# Shaping a minibinder for ArsR

The target is the HTH arsR-type domain of the putative arsenical resistance operon repressor ArsR from Halobacterium salinarum.

Target sequence: AGGPALEADVGVLSALANETRYKIIRILHIAGEELCVCEFSPLLDVSDSAISHSLSQLTEAGLVTRRKDGKWRKYQTTMRGDALLVALNGSRR

Starting binder: NPNDAWVADLGDFEKAQILFSAVAKGEEDYEAVSRLLIEESDDPDIRELARDIVEAAKSGDPKAALARIIEKYEGKFEAEFIRHLRAALDRALQ

The two are predicted to dock like this:
């Protein structure tokens, strides 16, 4: 049956099941450092609002962390986010 | 809009960049972020910047007005933030 672990796993998979969100977390994973929203703008064909909303969704799913840095918000992958991307890459058919 | 709750958690620079970029591109979906900056930011320079950007959106030439905004605020905020605003305007001018 269901439970907290099942719901958490479904939430994570749902967060990744979107082209924009997947591109964003992949960019963060490759960068290996914190980025702000504006650094995604030249890399993606979506609005800055859509990028920021996607980052919030990834953060809520535990795949990205957001750090307050004065008037900035900086983002980077969590260990879980990195591990899932490694798994997807290593299991690619 | 309930779907805009995530905007409230953004930093002032992130909100300002969203607002600036939307106006530069002629997008109309920036009202929530502009309201949050104008009404809730603790920094009066950020509030003034947000008001200036909204006025630029209403002008006959928003991109020209945004260029003047960058010059007005250069030196008042971190250089990195100003560079990102300039880059957003440059992309909209292409």

Nothing here comes from a binding experiment; every structure and outcome is predicted.

## Helix 2 and its surroundings

The first mutant changes the binder's phenylalanine 13 to valine, glutamine 17 to leucine and arginine 91 to tyrosine. The predicted effect on binding is strongly negative. In the starting design, Phe13 lies against the target's Lys71 and Trp72, Gln17 touches target Cys38, and Arg91 only grazes the surface. The mutant has no reliable bound structure. Valine may be too small to replace the ring, but the three swaps cannot be separated.

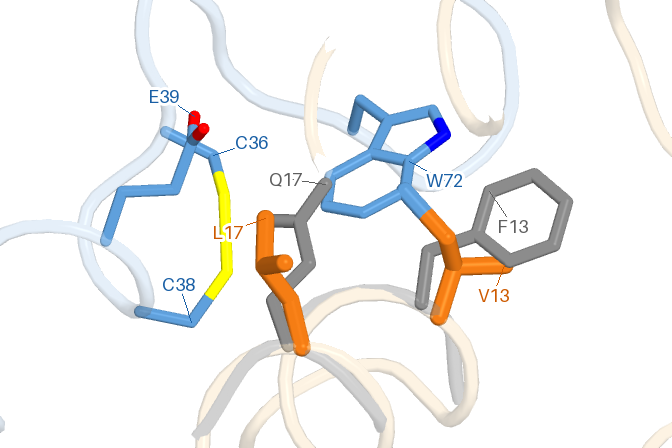
Phenylalanine 13 to valine and glutamine 17 to leucine near target Cys38, Glu39 and Trp72, with old side chains gray, new ones orange and target residues blue. Only one of the repeated predictions is pictured each time, with dashes for its possible hydrogen bonds; some don't hold up in repeat predictions, and the text doesn't count them.

Next come phenylalanine 13 to glutamate, glutamate 71 to lysine and histidine 84 to phenylalanine. This mutant is predicted to bind far less strongly than the start, which remains the current lead. The binder's His84 originally rests on target Cys38 and Trp72, while its Glu71 makes no lasting contact. The new complex is too uncertain to read, though a charged glutamate is plausibly a poor substitute for a ring beside target Trp72.

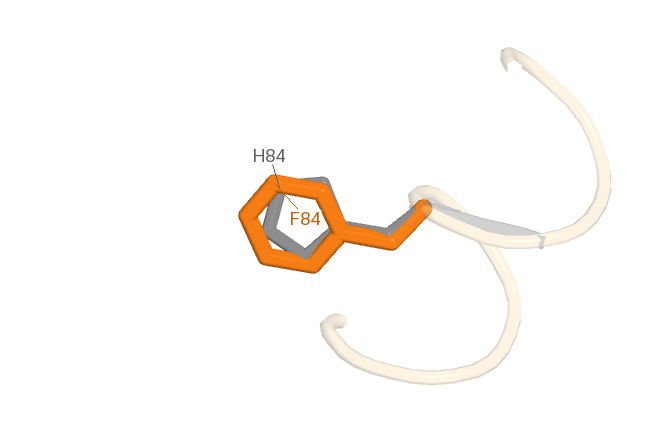
The site of histidine 84 to phenylalanine on the binder.

Were the binder to take on leucine 10 to glutamine, glycine 11 to tryptophan and aspartate 43 to tryptophan, the expected result would be a large loss of binding. All three sit in loops. Leu10 leans on target Ser52, Gly11 skims target Lys71 and Arg73, and Asp43 forms a salt bridge with that same lysine. Losing the charge pair or crowding the loops could each hurt, but there is no trustworthy new structure to decide between them.

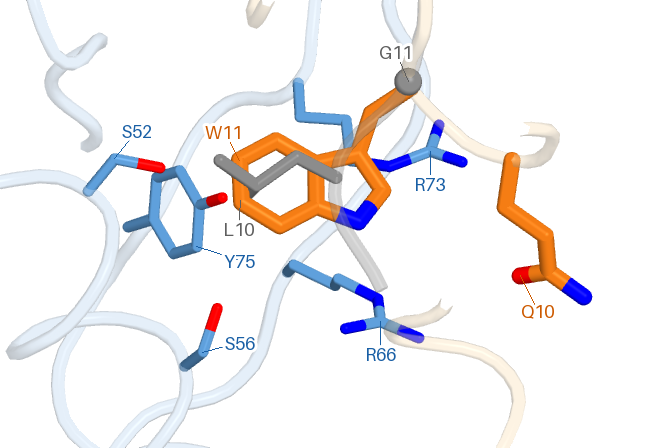
Leucine 10 to glutamine and glycine 11 to tryptophan, with target Ser52, Arg66, Arg73 and Tyr75.

When phenylalanine 13 to tyrosine is modeled alone, the complex is slightly stabilized, and this mutant becomes the current lead. Tyr13, early in helix 2, keeps both the backbone hydrogen bond to target Lys71 and the packing against Lys71 and Trp72. An aromatic ring suits a surface made of a tryptophan and a lysine's hydrocarbon stem. The added hydroxyl finds no new partner, so the contacts leave the small gain unexplained.

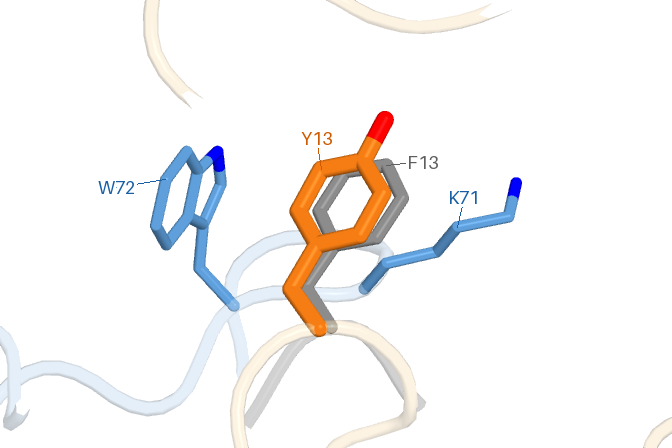
Phenylalanine 13 to tyrosine beside target Lys71 and Trp72.

## The face of helix 2

The next mutant combines alanine 8 to proline, glutamate 14 to aspartate and glutamine 17 to phenylalanine. With these swaps, the binder is expected to bind much more tightly, and all three carry forward.

Glu14 reaches the target's Val37, Ser52 and Tyr75, whereas the shorter Asp14 sits against target Trp72 and hydrogen bonds to the backbone of Arg73. Gln17, which in the Tyr13 design hydrogen bonds to target Asp48, gives way to a ring spanning Cys38, Ser41 and Asp48, probably burying more surface. Position 8 has no stable contact before or after. Elsewhere, the binder's Asp9 and Lys25 gain salt bridges to target Arg73 and Asp48 respectively, and its Ile18 reaches target Val37, while its Trp6 and His84 let go of target Ser52 and Trp72.

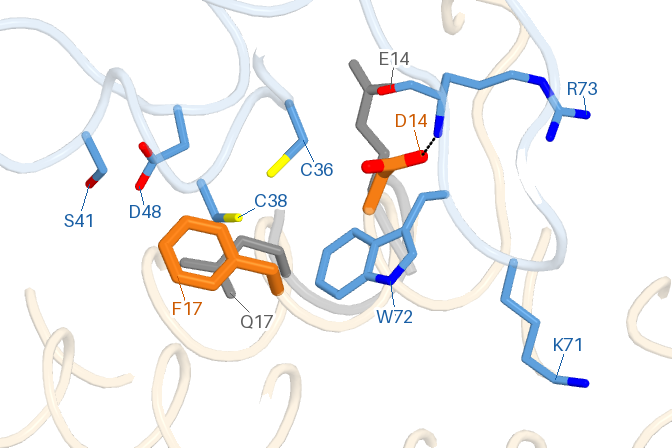
Glutamate 14 to aspartate and glutamine 17 to phenylalanine, with target Cys38, Ser41, Asp48, Trp72 and Arg73.

The computed effect of changing aspartate 14 back to glutamate is strongly negative. Glu14 keeps the hydrogen bond to the target's Arg73 backbone, but presses on Val37 and Arg73 instead of Trp72. The binder's Ile18 also loses touch with target Val37 and Ser49. Since the charge is unchanged, the extra methylene group seems to upset how the helix sits. This shows that Asp14 matters in the current lead, though not that it supplies the whole preceding gain.

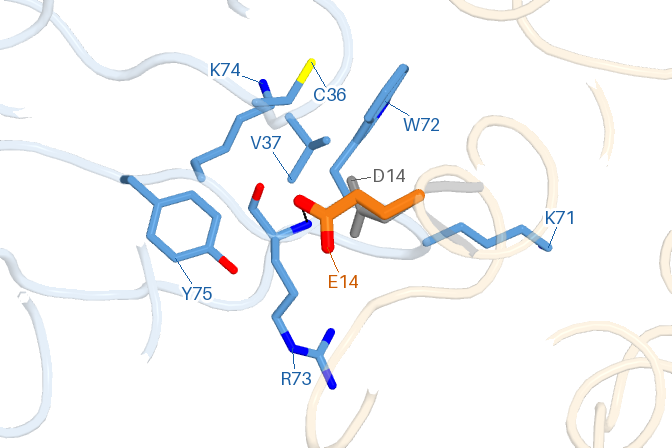
Aspartate 14 to glutamate among target Val37, Trp72, Arg73 and Tyr75.

One turn along the helix, the isoleucine 18 to phenylalanine mutant is predicted to bind far less strongly than the current lead. Phe18 still meets target Asp48 and Ser49 but misses Val37. The binder's Phe17 and Ser21 both lose hold of target Asp48, and its Asp9 loses the bridge to target Arg73. New contacts from the binder's N-terminal end to target Ser49 do not compensate. The ring is probably too bulky for a space that isoleucine fits.

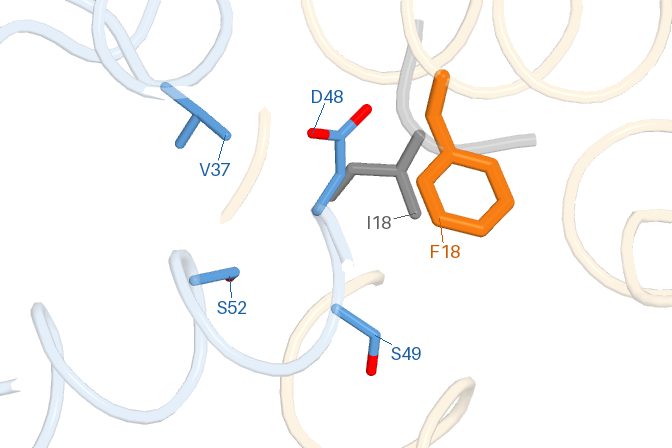
Isoleucine 18 to phenylalanine, with target Val37, Asp48, Ser49 and Ser52.

## From helix 1 into helix 2

Were the binder to adopt glycine 11 to aspartate and histidine 84 to tyrosine, binding would be expected to drop sharply. Where Gly11 hardly makes contact, Asp11 forms salt bridges with target Lys68 and Arg73. Tyr84, on helix 6, keeps histidine's contact with target Cys38 and adds Glu39 and Trp72. However, the binder's Asp12 loses its packing and backbone hydrogen bond with target Lys71, and its Asp9 no longer pairs with Arg73. The new contacts may displace more valuable ones, though neither swap can be singled out.

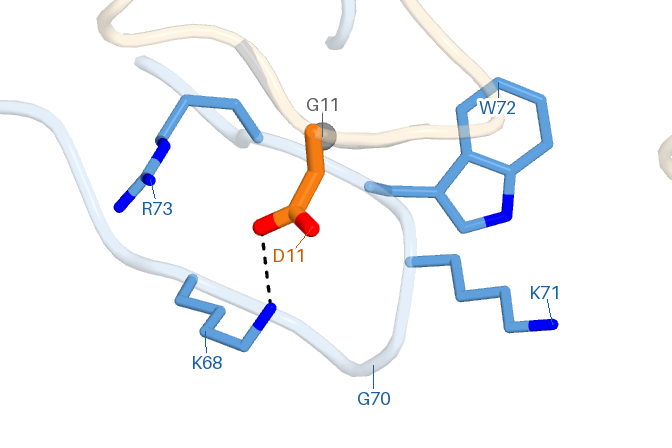
Glycine 11 to aspartate near target Lys68, Lys71, Trp72 and Arg73.

When tryptophan 6 to asparagine and proline 62 to alanine are modeled together, the complex is slightly stabilized, giving a new current lead. Trp6, in helix 1, has no persistent contact by this stage, and Asn6 only brushes target His53. Position 62, in helix 5, stays off the target with either residue. These contacts offer no clear explanation for the gain.

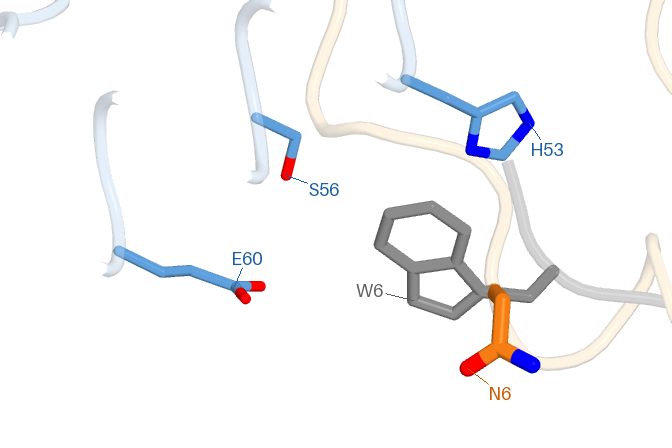
Tryptophan 6 to asparagine, with target His53, Ser56 and Glu60.

With aspartate 12 to glutamine and aspartate 14 to tryptophan, the binder is expected to bind much less tightly. In the current lead, these aspartates hydrogen bond to the target's backbone at Lys71 and Arg73 respectively. The mutant cannot be placed on the target with confidence. If even glutamate is too long at position 14, tryptophan is a likely misfit, although the swap at 12 may contribute.

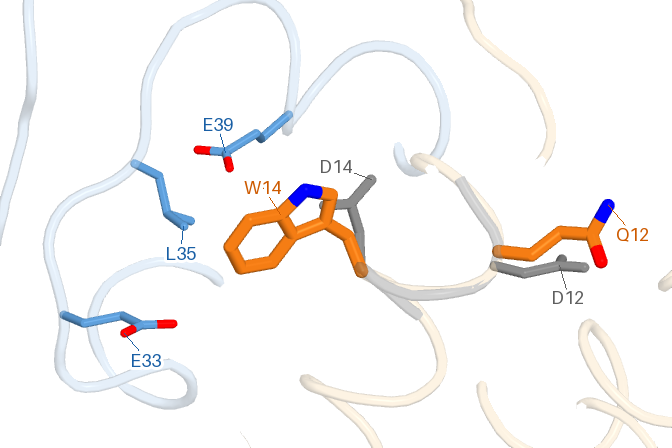
Aspartate 12 to glutamine and aspartate 14 to tryptophan, with target Glu33, Leu35 and Glu39.

## The rim and the loops

The predicted effect of lysine 25 to arginine is about neutral, so the current lead stays. Lys25, late in helix 2, forms a salt bridge with target Asp48, while Arg25 instead hydrogen bonds to the backbone of target Val46. The binder's Pro2 and Asn3 gain hydrogen bonds to target Ser49, and its Asp9 loses the bridge to target Arg73. Gains and losses appear to cancel.

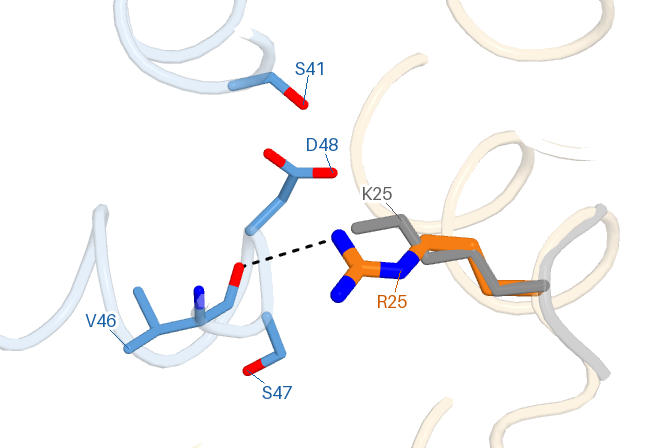
Lysine 25 to arginine near target Ser41, Val46, Ser47 and Asp48.

The mutant with alanine 16 to serine and alanine 65 to lysine is computed to bind about as strongly as the current lead, and is not kept. These positions, in helices 2 and 5, have no lasting target contact before or after, which may be why they tolerate polar side chains. The binder's Asn6 gains backbone hydrogen bonds to target Ser49 and Ser52 without evident benefit.

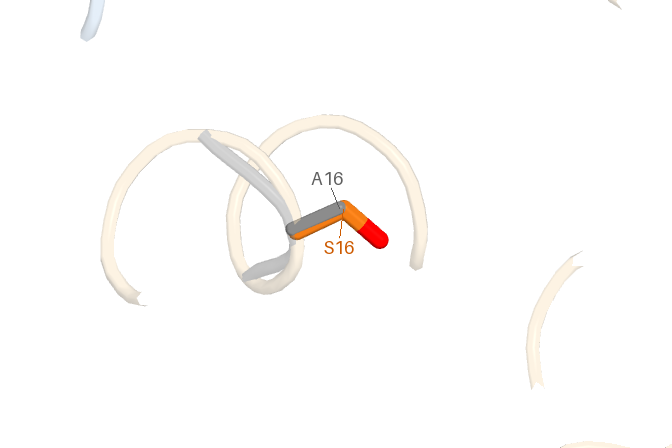
The site of alanine 16 to serine on the binder.

Were the binder to take on proline 8 to tyrosine, lysine 25 to asparagine and glutamate 27 to tyrosine, the predicted result would be a loss of binding. In the current lead, Pro8 now nestles against target Ser52 and His53, a contact that Tyr8 does not keep. Asn25, short and neutral, gives up the salt bridge to target Asp48. Tyr27 settles on target Ser47, which Glu27 only grazes, but the binder's Leu10 and Ile18 leave target Ser52 and Val37. The cost may be spread across several sites.

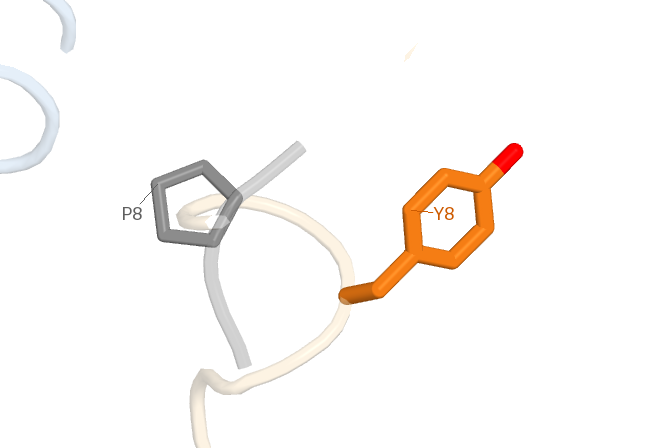
The site of proline 8 to tyrosine on the binder.

When leucine 10 to phenylalanine and glutamate 27 to leucine are modeled, the complex is greatly destabilized. No dependable bound arrangement emerges. Leu10 rests on target Ser52 while Glu27 scarcely reaches target Ser47, so a rigid ring crowding position 10 is the likelier cause, though an unproven one.

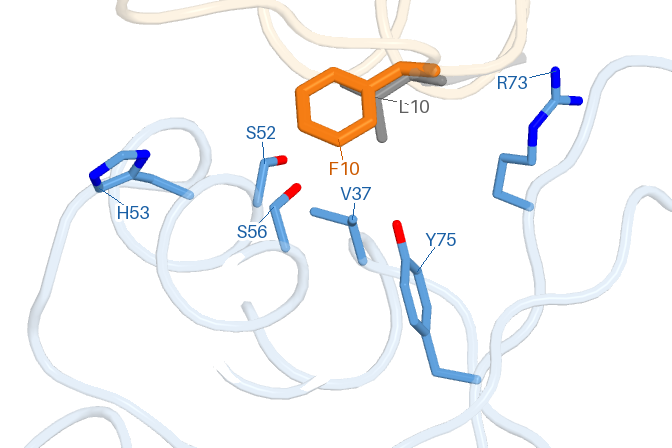
Leucine 10 to phenylalanine, with target Val37, Ser52, His53, Arg73 and Tyr75.

With leucine 10 to serine, aspartate 43 to glutamine and glutamate 78 to tyrosine, the binder is expected to bind far less tightly. The original loop residues engage target Ser52, Lys71 and Trp72 through packing, a salt bridge and a hydrogen bond respectively. Serine offers less packing surface and glutamine has no charge, so either could weaken the grip, but the mutant's placement is too uncertain to tell.

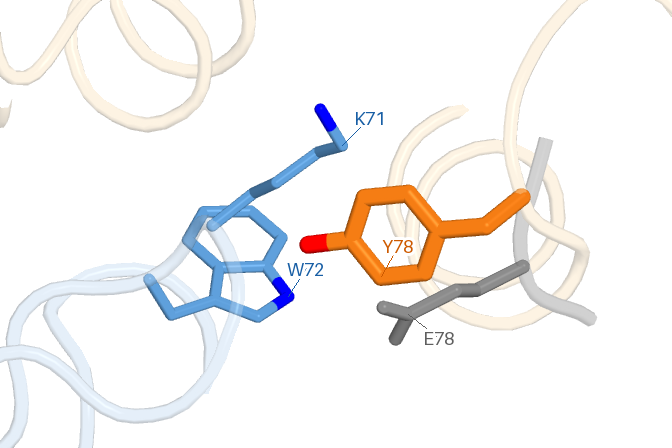
Glutamate 78 to tyrosine, with target Lys71 and Trp72.

## What ArsR wants from a binder

The best design overall carries Asn6, Pro8, Tyr13, Asp14, Phe17 and Ala62. It is predicted to bind far better than the start, through a confidently modeled interface.

Final binder: NPNDANVPDLGDYDKAFILFSAVAKGEEDYEAVSRLLIEESDDPDIRELARDIVEAAKSGDAKAALARIIEKYEGKFEAEFIRHLRAALDRALQ

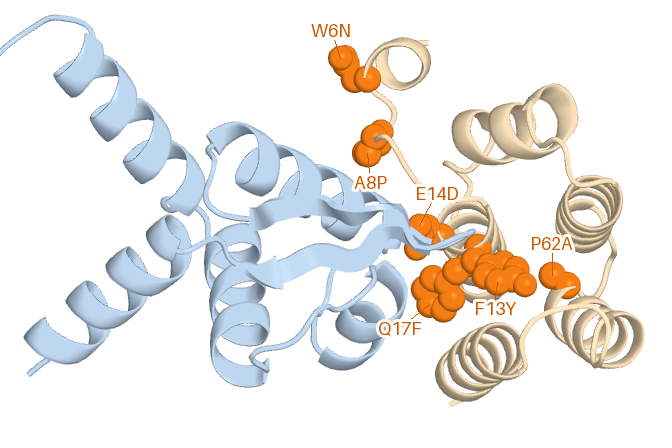
The whole final complex, with the target pale blue, the binder pale orange and side chains that differ from the start as orange spheres.

The predictions favor a binder whose helix 2 grips the target's Lys71 to Arg73 stretch. That means backbone hydrogen bonds from binder positions 12 and 13, an aromatic ring at 13 and a short aspartate at 14. The binder's Asp43 pairs with target Lys71, while its Glu78 and Phe81 meet target Trp72.

Further along the helix, they favor isoleucine at 18 against target Val37, with Ser21 bonding to target Asp48 and either lysine or arginine at 25. Phenylalanine at 17, over target Cys38 and Ser41, belongs to the largest predicted gain, although it is never tested alone.

The clearest things to avoid are a longer side chain at binder position 14 and a bulky ring at 18. The predictions also lean toward preserving the binder's Leu10, Gly11 and Asp12, since every mutant that alters them fares far worse, though always alongside other swaps.